The target is a nucleotidyl transferase of the AbiEii/AbiGii toxin family, from the Terrabacteria group: ECLVGVPAAVAVPCMTIPWQIAQKLHAVTAVLEEPKVNDRAHDLVDLQLLEGLLLDADLMPTRSACIAIFEARAQHPWPPRVATLPHWPLIYAGALEGLDHLELARTVDAAAQAVQRFVARIDRATKR

The starting design is a 68-residue minibinder with three helices: GTSSSSRNRRRKMRRLFLEIYLVLRHHYDDGYDSEELWDFIDGLYEQYSAEEIRIARELARKFLKASR

Computed backbone of the complex, before any changes:
């Protein structure tokens, strides 16, 4: 069971890097109905790492996955705004523990800005 | 000599660690099918030895616990 609501004409493996990026972008930018609170600040760490793994890769598969997932879930639009919540600094700091040797943003606000730039790069990808 | 080879091995192992760590985090966070996870891991044997994969998996699991 990869993704609920993905169109039947799209047979994309859910464990690929493009799909991991798309799902985490959707999850980390979701605005949840009370009493649920978005606790996914650690996805900002994961998204920075995933971007590093894609360094020279064509972003069209990632763009396609993002559009498909955001359309299928129909909760908020592509491209999303990457905002932070007041309780996220502690969650983000915890998610960084042990990753000091990697080039990751040191604050959750800087991480959100980096991920926002990543969203823009993905959205600008063109067909090859 | 061996300095360049050691640096390349460290880079290779770092990438393997990250690939496994991120797939495990994704599986844990999003509840994906274990079969798809195992298919991904099996594919790593095309690029990495069983020993390398075992080491990276152990490290990734330890790190996932610590990051909570």
């Amino acid at each position: 069971e990869c993704l609920v609501g993905v169109p039947a004409a799209v047979a994309v493996p859910c464990m690929t890097i493009p799909w991991q990026i798309a799902q985490k972008l959707h999850a980390v930018t979701a605005v949840l109905e009370e009493p649920k609170v978005n606790d996914r600040a650690h996805d900002l760490v994961d998204l920075q790492l995933l971007e590093g793994l894609l360094l020279d890769a064509d972003l069209m598969p990632t763009r396609s996955a993002c559009i498909a997932i955001f359309e299928a879930r129909a909760q908020h639009p592509w491209p999303p705004r990457v905002a932070t919540l007041p309780h996220w600094p502690l969650i983000y700091a915890g998610a960084l523990e042990g990753l000091d040797h990697l080039e990751l943003a040191r604050t959750v606000d800087a991480a959100a800005q980096a991920v926002q730039r990543f969203v823009a790069r993905i959205d600008r990808a063109t067909k090859r | 000599g061996t300095s360049s080879s050691s640096r390349n091995r460290r880079r290779k192992m770092r990438r393997l660690f990250l690939e496994i760590y991120l797939v495990l985090r994704h599986h844990y966070d999003d509840g994906y099918d274990s079969e798809e996870l195992w298919d991904f891991i099996d594919g790593l044997y095309e690029q990495y030895s069983a020993e390398e994969i075992r080491i990276a998996r152990e490290l990734a699991r330890k790190f996932l616990k610590a990051s909570r």

The site on the target is mostly helical. It offers nonpolar side chains at M15, L49, L50 and L53, polar and charged ones at Q20, Q23, K24, R40, H42, D43 and D46, and a loop that includes E97, G98, L99 and L102. All structures and binding effects here are computed, not measured.

Each mutant is built on the best design so far, the incumbent, and judged against it. We begin with a binder that the model cannot place on the target with confidence.

For F63V/S67Q, the predicted call is far better. The binder now settles into a defined pose, with both new residues of helix 3 touching the target. V63 rests against target G98 and L99, while Q67 hydrogen-bonds to the backbone of target A95 and E97. Valine may fit where phenylalanine is too bulky, and glutamine reaches farther than serine, but the credit cannot be divided. This mutant becomes the incumbent.

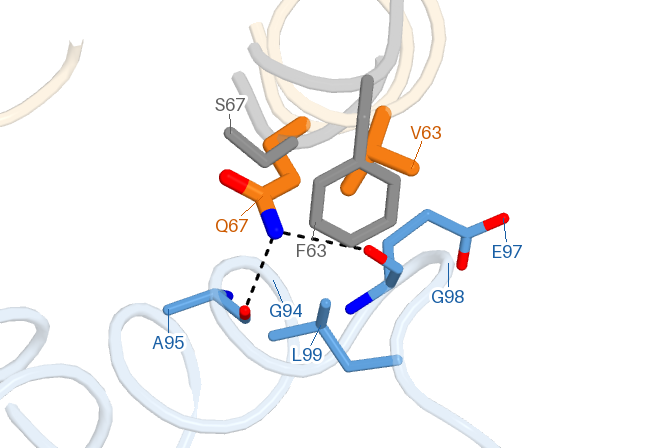
F63V and S67Q beside target A95, E97, G98 and L99, with old side chains in gray, new ones in orange and target residues in blue. The close-ups each come from a single predicted structure, whose polar contacts are dashed; the text follows the consensus of the predictions, so the two can differ.

Our model estimates that F17V/Q67K sharply diminishes binding. In the incumbent, F17 leans on target L99 and Q67 holds the target backbone, but the mutant has no reliable pose. Valine's shorter reach or the loss of glutamine's amide could be responsible. Neither edit is kept.

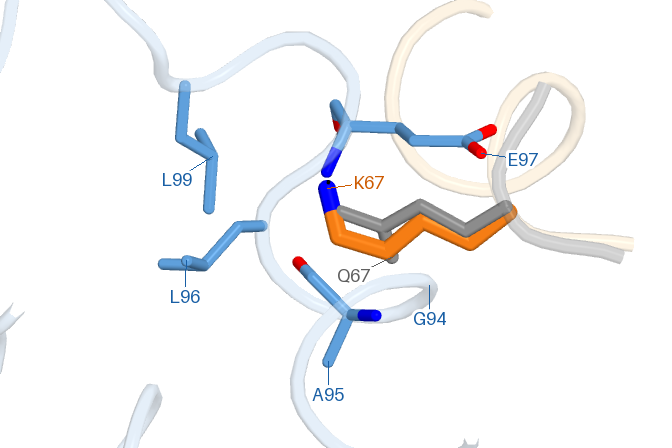
Q67K near target G94, A95, L96, E97 and L99.

The L18K/Y32L mutant shows reduced predicted binding and is dropped. Binder K18 still meets target L49 and L53, though a charge probably suits those leucines poorly. In the binder's loop, L32 keeps tyrosine's contact with target M15 but cannot make its hydrogen bond to target W19. Binder D29 also lets go of target K24 and H42, and new packing elsewhere does not appear to compensate.

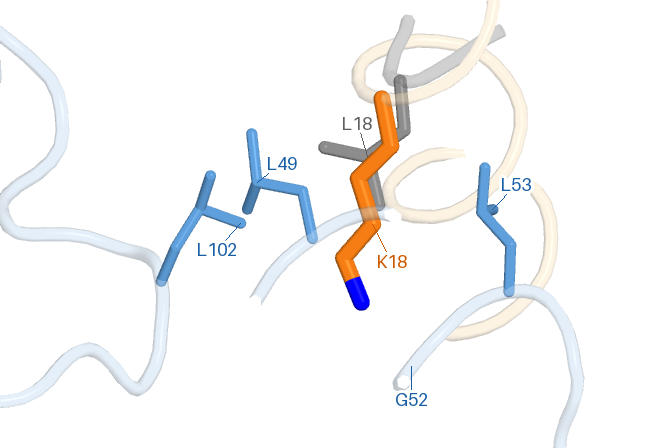
L18K beside target L49, G52, L53 and L102.

L22F/E36D is likely a major setback. Binder L22, on helix 1, normally nestles against target D46, L49 and L50, while E36, on helix 2, only grazes target V12 and M15. The mutant cannot be placed with confidence. Disturbing the closely packed leucine seems the likelier cause, though the pair does not isolate it.

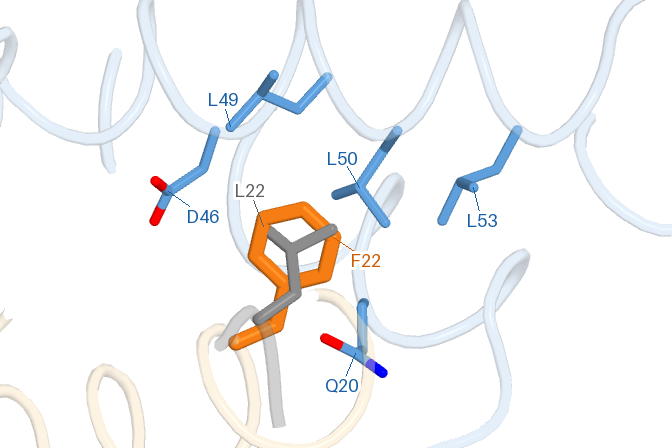
L22F among target Q20, D46, L49, L50 and L53.

For D29W/D30W, the computed call is worse. Both helix 1 aspartates form salt bridges with target R40, and D29 also pairs with target K24 and hydrogen-bonds to target H42. The tryptophans offer only packing, W29 on target H42 and W30 on target A27 and R40. Bulk seems a poor substitute for complementary charge, and the aspartates stay.

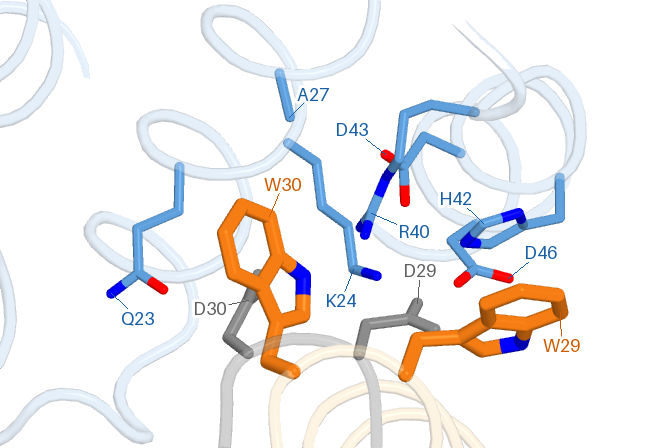
D29W and D30W near target K24, A27, R40 and H42.

Our model estimates that Y21F/G43A boosts binding. On helix 1, F21 lies against target L49 and L99 just as tyrosine does, and shedding the hydroxyl may suit these oily neighbors. Binder position 43 has no lasting target contact either way, but alanine may stabilize helix 2 better than flexible glycine. Elsewhere, binder H26 gains packing on target M15, and binder Y32 on target C2. Both edits join F63V/S67Q in the new incumbent.

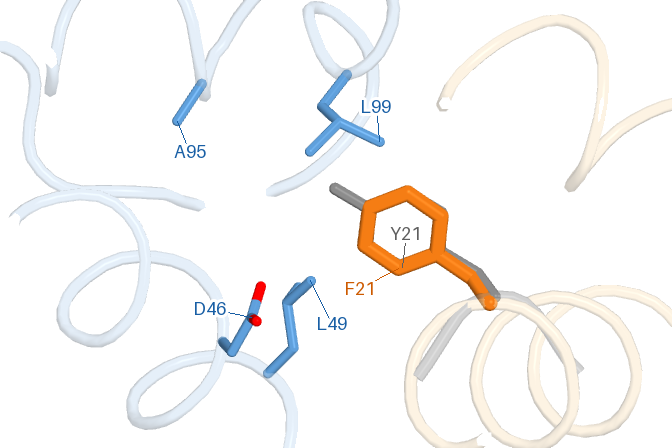
Y21F beside target D46, L49, A95 and L99.

The F21L/Y32A mutant shows weaker modelled binding. Binder L21 only brushes target L49 and L99. Binder A32 keeps target M15 but gives up tyrosine's packing on target C2 and C14, along with its hydrogen bond to the C2 backbone. Both edits shrink a side chain at the interface, so either could contribute.

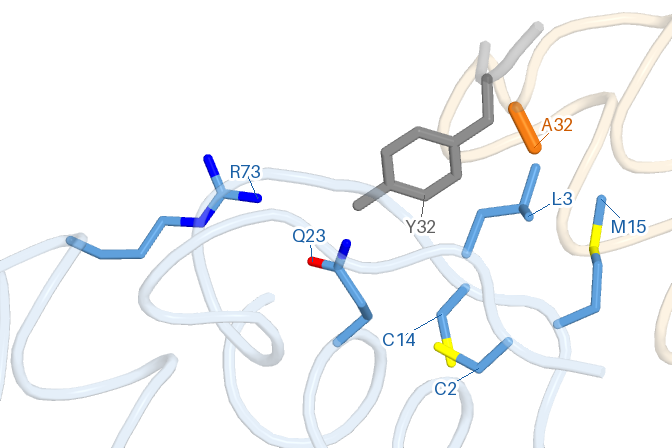
Y32A near target C2, L3, C14 and M15.

E19Q/Y45F is likely a setback. On helix 1, Q19 actually sits more firmly against target L53 than glutamate does, while position 45 on helix 2 makes no steady contact before or after. Binder D30 slips away from target Q23, but the contacts offer no clear explanation.

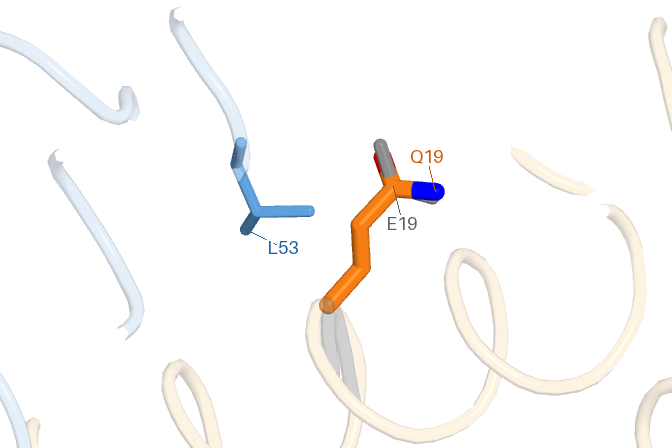
E19Q beside target L53.

For R25Y/D29T, the predicted call is far worse. The incumbent's R25, on helix 1, lies along target H42 and forms a salt bridge with target D46, while its D29 pairs with target K24 and R40. With both charges removed, no dependable pose emerges. Together, these pairings may help orient the helix.

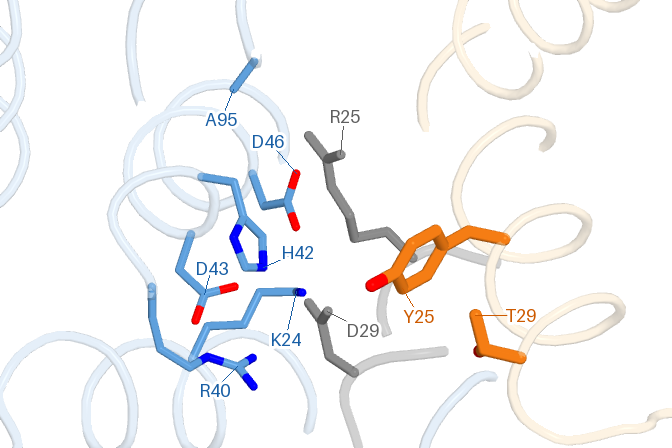
R25Y and D29T facing target K24, R40, H42, D43 and D46.

Our model estimates that R15F/Y32F diminishes binding. Each edit removes a hydrogen bond to the target backbone: from binder R15, on helix 1, to L53, and from binder Y32 to C2. The phenylalanines still touch target L53 and M15 respectively, but their side chains have no donor. Which loss matters is unresolved.

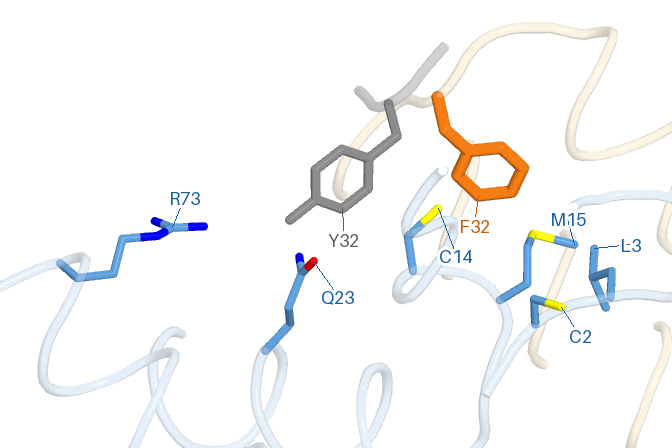
Y32F near target C2, L3, C14 and M15.

The R14H/R15L mutant shows greatly reduced binding in the model. On helix 1, R14 reaches target L102 and R15 reaches target L53. Their replacements scarcely meet those leucines, and the hydrogen bond to the L53 backbone disappears. Neither arginine forms a salt bridge with the target, so their value may lie in length and hydrogen bonding.

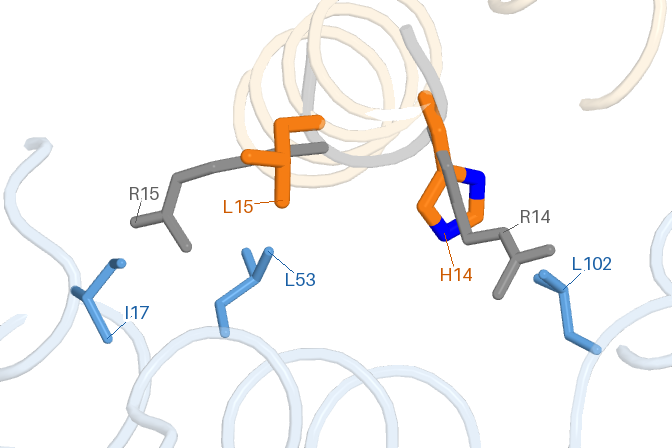
R14H and R15L near target I17, L53 and L102.

L22F/H27L is likely a large step backward. Binder F22 contacts target D46, L49 and L50 as leucine does, but binder R15 loses target L53 and binder F21 loses target L49. The larger ring may be nudging helix 1 out of place. Binder position 27 gives up only a glancing touch on target M15, though it cannot be ruled out.

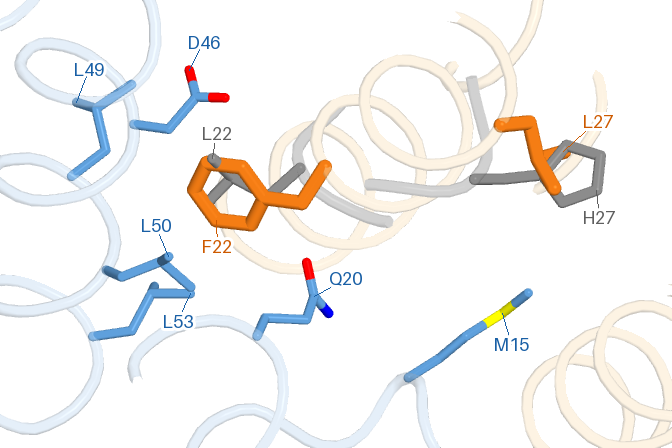
L22F and H27L with target M15, D46, L49, L50 and L53.

For V23L/A66H, the computed call is worse. The direct contacts hardly change: binder position 23, on helix 1, stays against target M15, and position 66, on helix 3, still skims target E97. However, binder H26 loses its hydrogen bond to the target C14 backbone and its packing on target Q20 and Q23. Added bulk may be displacing a useful neighbor.

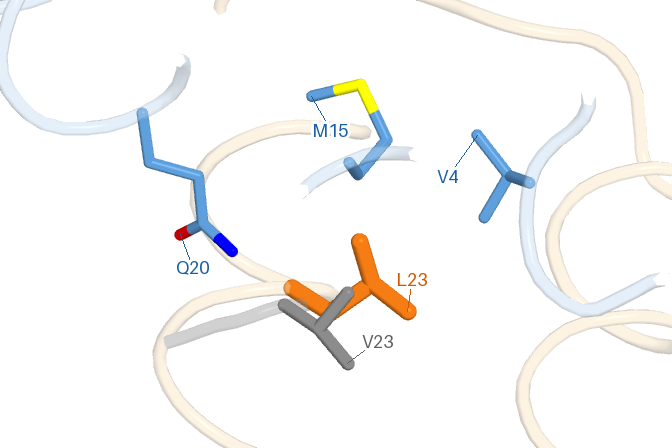
V23L beside target V4, M15 and Q20.

Our model estimates that L22A/D29R severely weakens binding. It finds no convincing pose, so we can reason only from the incumbent. Alanine at binder position 22 would leave a gap beside target L49 and L50, and arginine at 29 would bring a positive charge up to target K24 and R40.

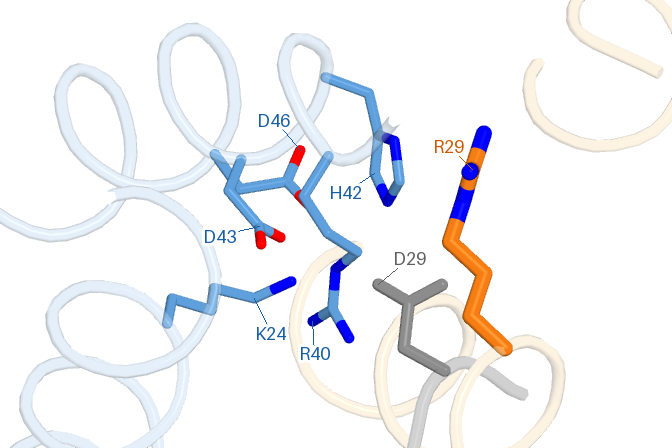
D29R, laid onto the earlier design's pose, near target K24, R40, H42, D43 and D46.

The D29W/V63S mutant shows lower predicted binding. Binder W29 has no stable contact to replace aspartate's salt bridges. Binder S63 trades valine's packing on target G98 and L99 for a hydrogen bond to the G98 backbone. Binder E36 gains contacts with target P13 and C14, but apparently these do not cover the losses.

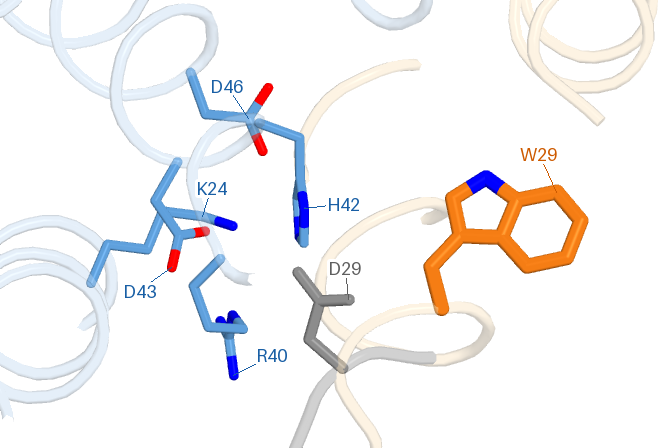
D29W near target K24, R40, H42, D43 and D46.

L22I/Q67M is likely a serious setback. The model can no longer settle on a pose. Isoleucine branches closer to the backbone than leucine and may fit poorly against target D46, L49 and L50. Methionine cannot donate glutamine's hydrogen bonds to target A95 and E97. Similar size is evidently no guarantee of a safe swap.

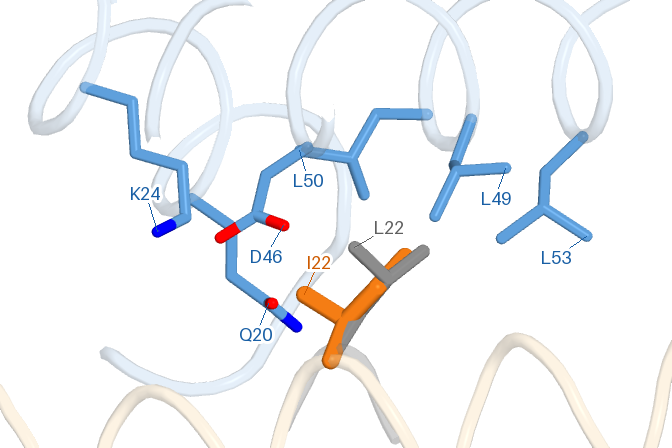
L22I among target Q20, K24, D46, L49, L50 and L53.

For Y32L/L37F, the predicted call is no real difference, and the incumbent stays. Binder L32 keeps target M15 but loses target C2 and C14, while position 37, on helix 2, loses its faint touch on target M15. Binder F21 and H26 also shed some packing. The contacts do not explain this tolerance, but it suggests that tyrosine's hydrogen bond is dispensable, at least in this pairing.

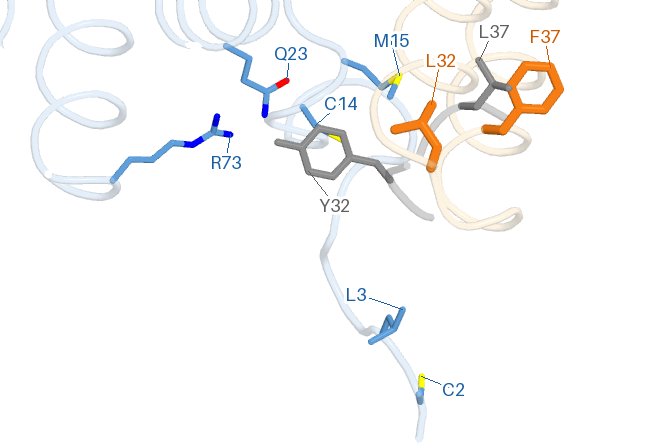
Y32L and L37F near target C2, L3, C14 and M15.

Our model estimates that F21M/L37V diminishes binding. Binder M21 makes only slight contact with target L49 and L99, position 37 remains at the fringe of target M15, and binder D29 loses its salt bridge with target R40. The thinner packing echoes F21L, suggesting that an aromatic ring fills this spot better.

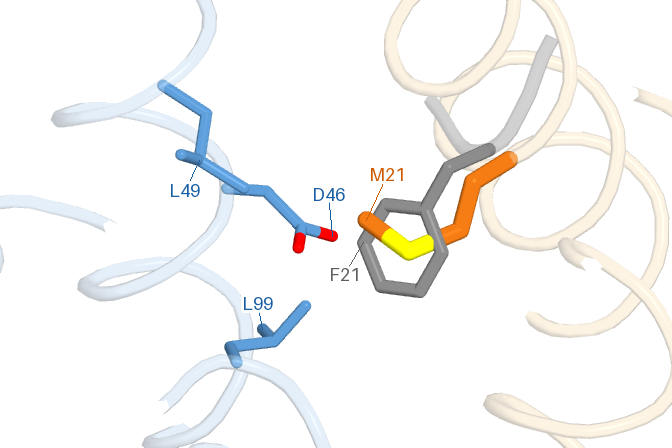
F21M beside target D46, L49 and L99.

The best design overall carries Y21F/G43A/F63V/S67Q, has a confidently modelled interface and is predicted to bind far better than the start: GTSSSSRNRRRKMRRLFLEIFLVLRHHYDDGYDSEELWDFIDALYEQYSAEEIRIARELARKVLKAQR

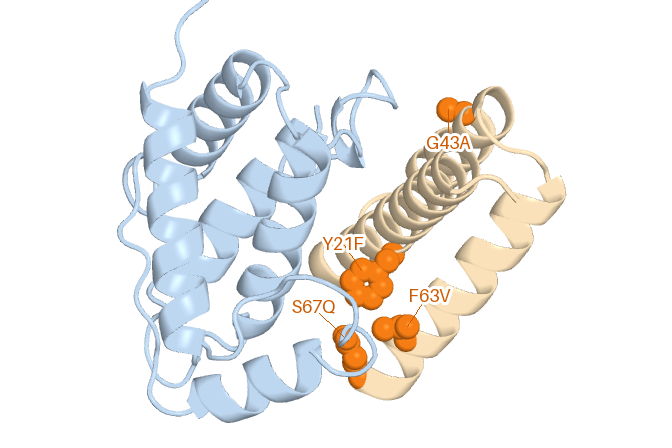
The whole final complex, with the target in pale blue, the binder in pale orange and the side chains of Y21F/G43A/F63V/S67Q as orange spheres.

What does this target want from a binder? Since the edits come in pairs, preferences at single positions are inferences. The predictions favor a helix 1 with a nonpolar face, made of F17, L18, F21 and L22, against target L49, L50, L53 and L99. Binder position 21 does best with an aromatic ring, and position 22 seems to need leucine's particular shape.

Around that face, they favor long arginines at binder positions 14 and 15, and matched charges farther along: binder R25 against target D46, D29 against target K24 and R40, and D30 against target R40. Binder V23, H26, Y32, E36 and F40 gather around target M15, with some latitude at 32. On helix 3, they favor a compact nonpolar residue at 63 together with a glutamine at 67 that reaches the target backbone.

The predictions argue against resizing or reshaping binder L22, putting charge into the nonpolar face, neutralizing or reversing the salt bridges, and adding bulk where it could unseat a neighbor's contacts.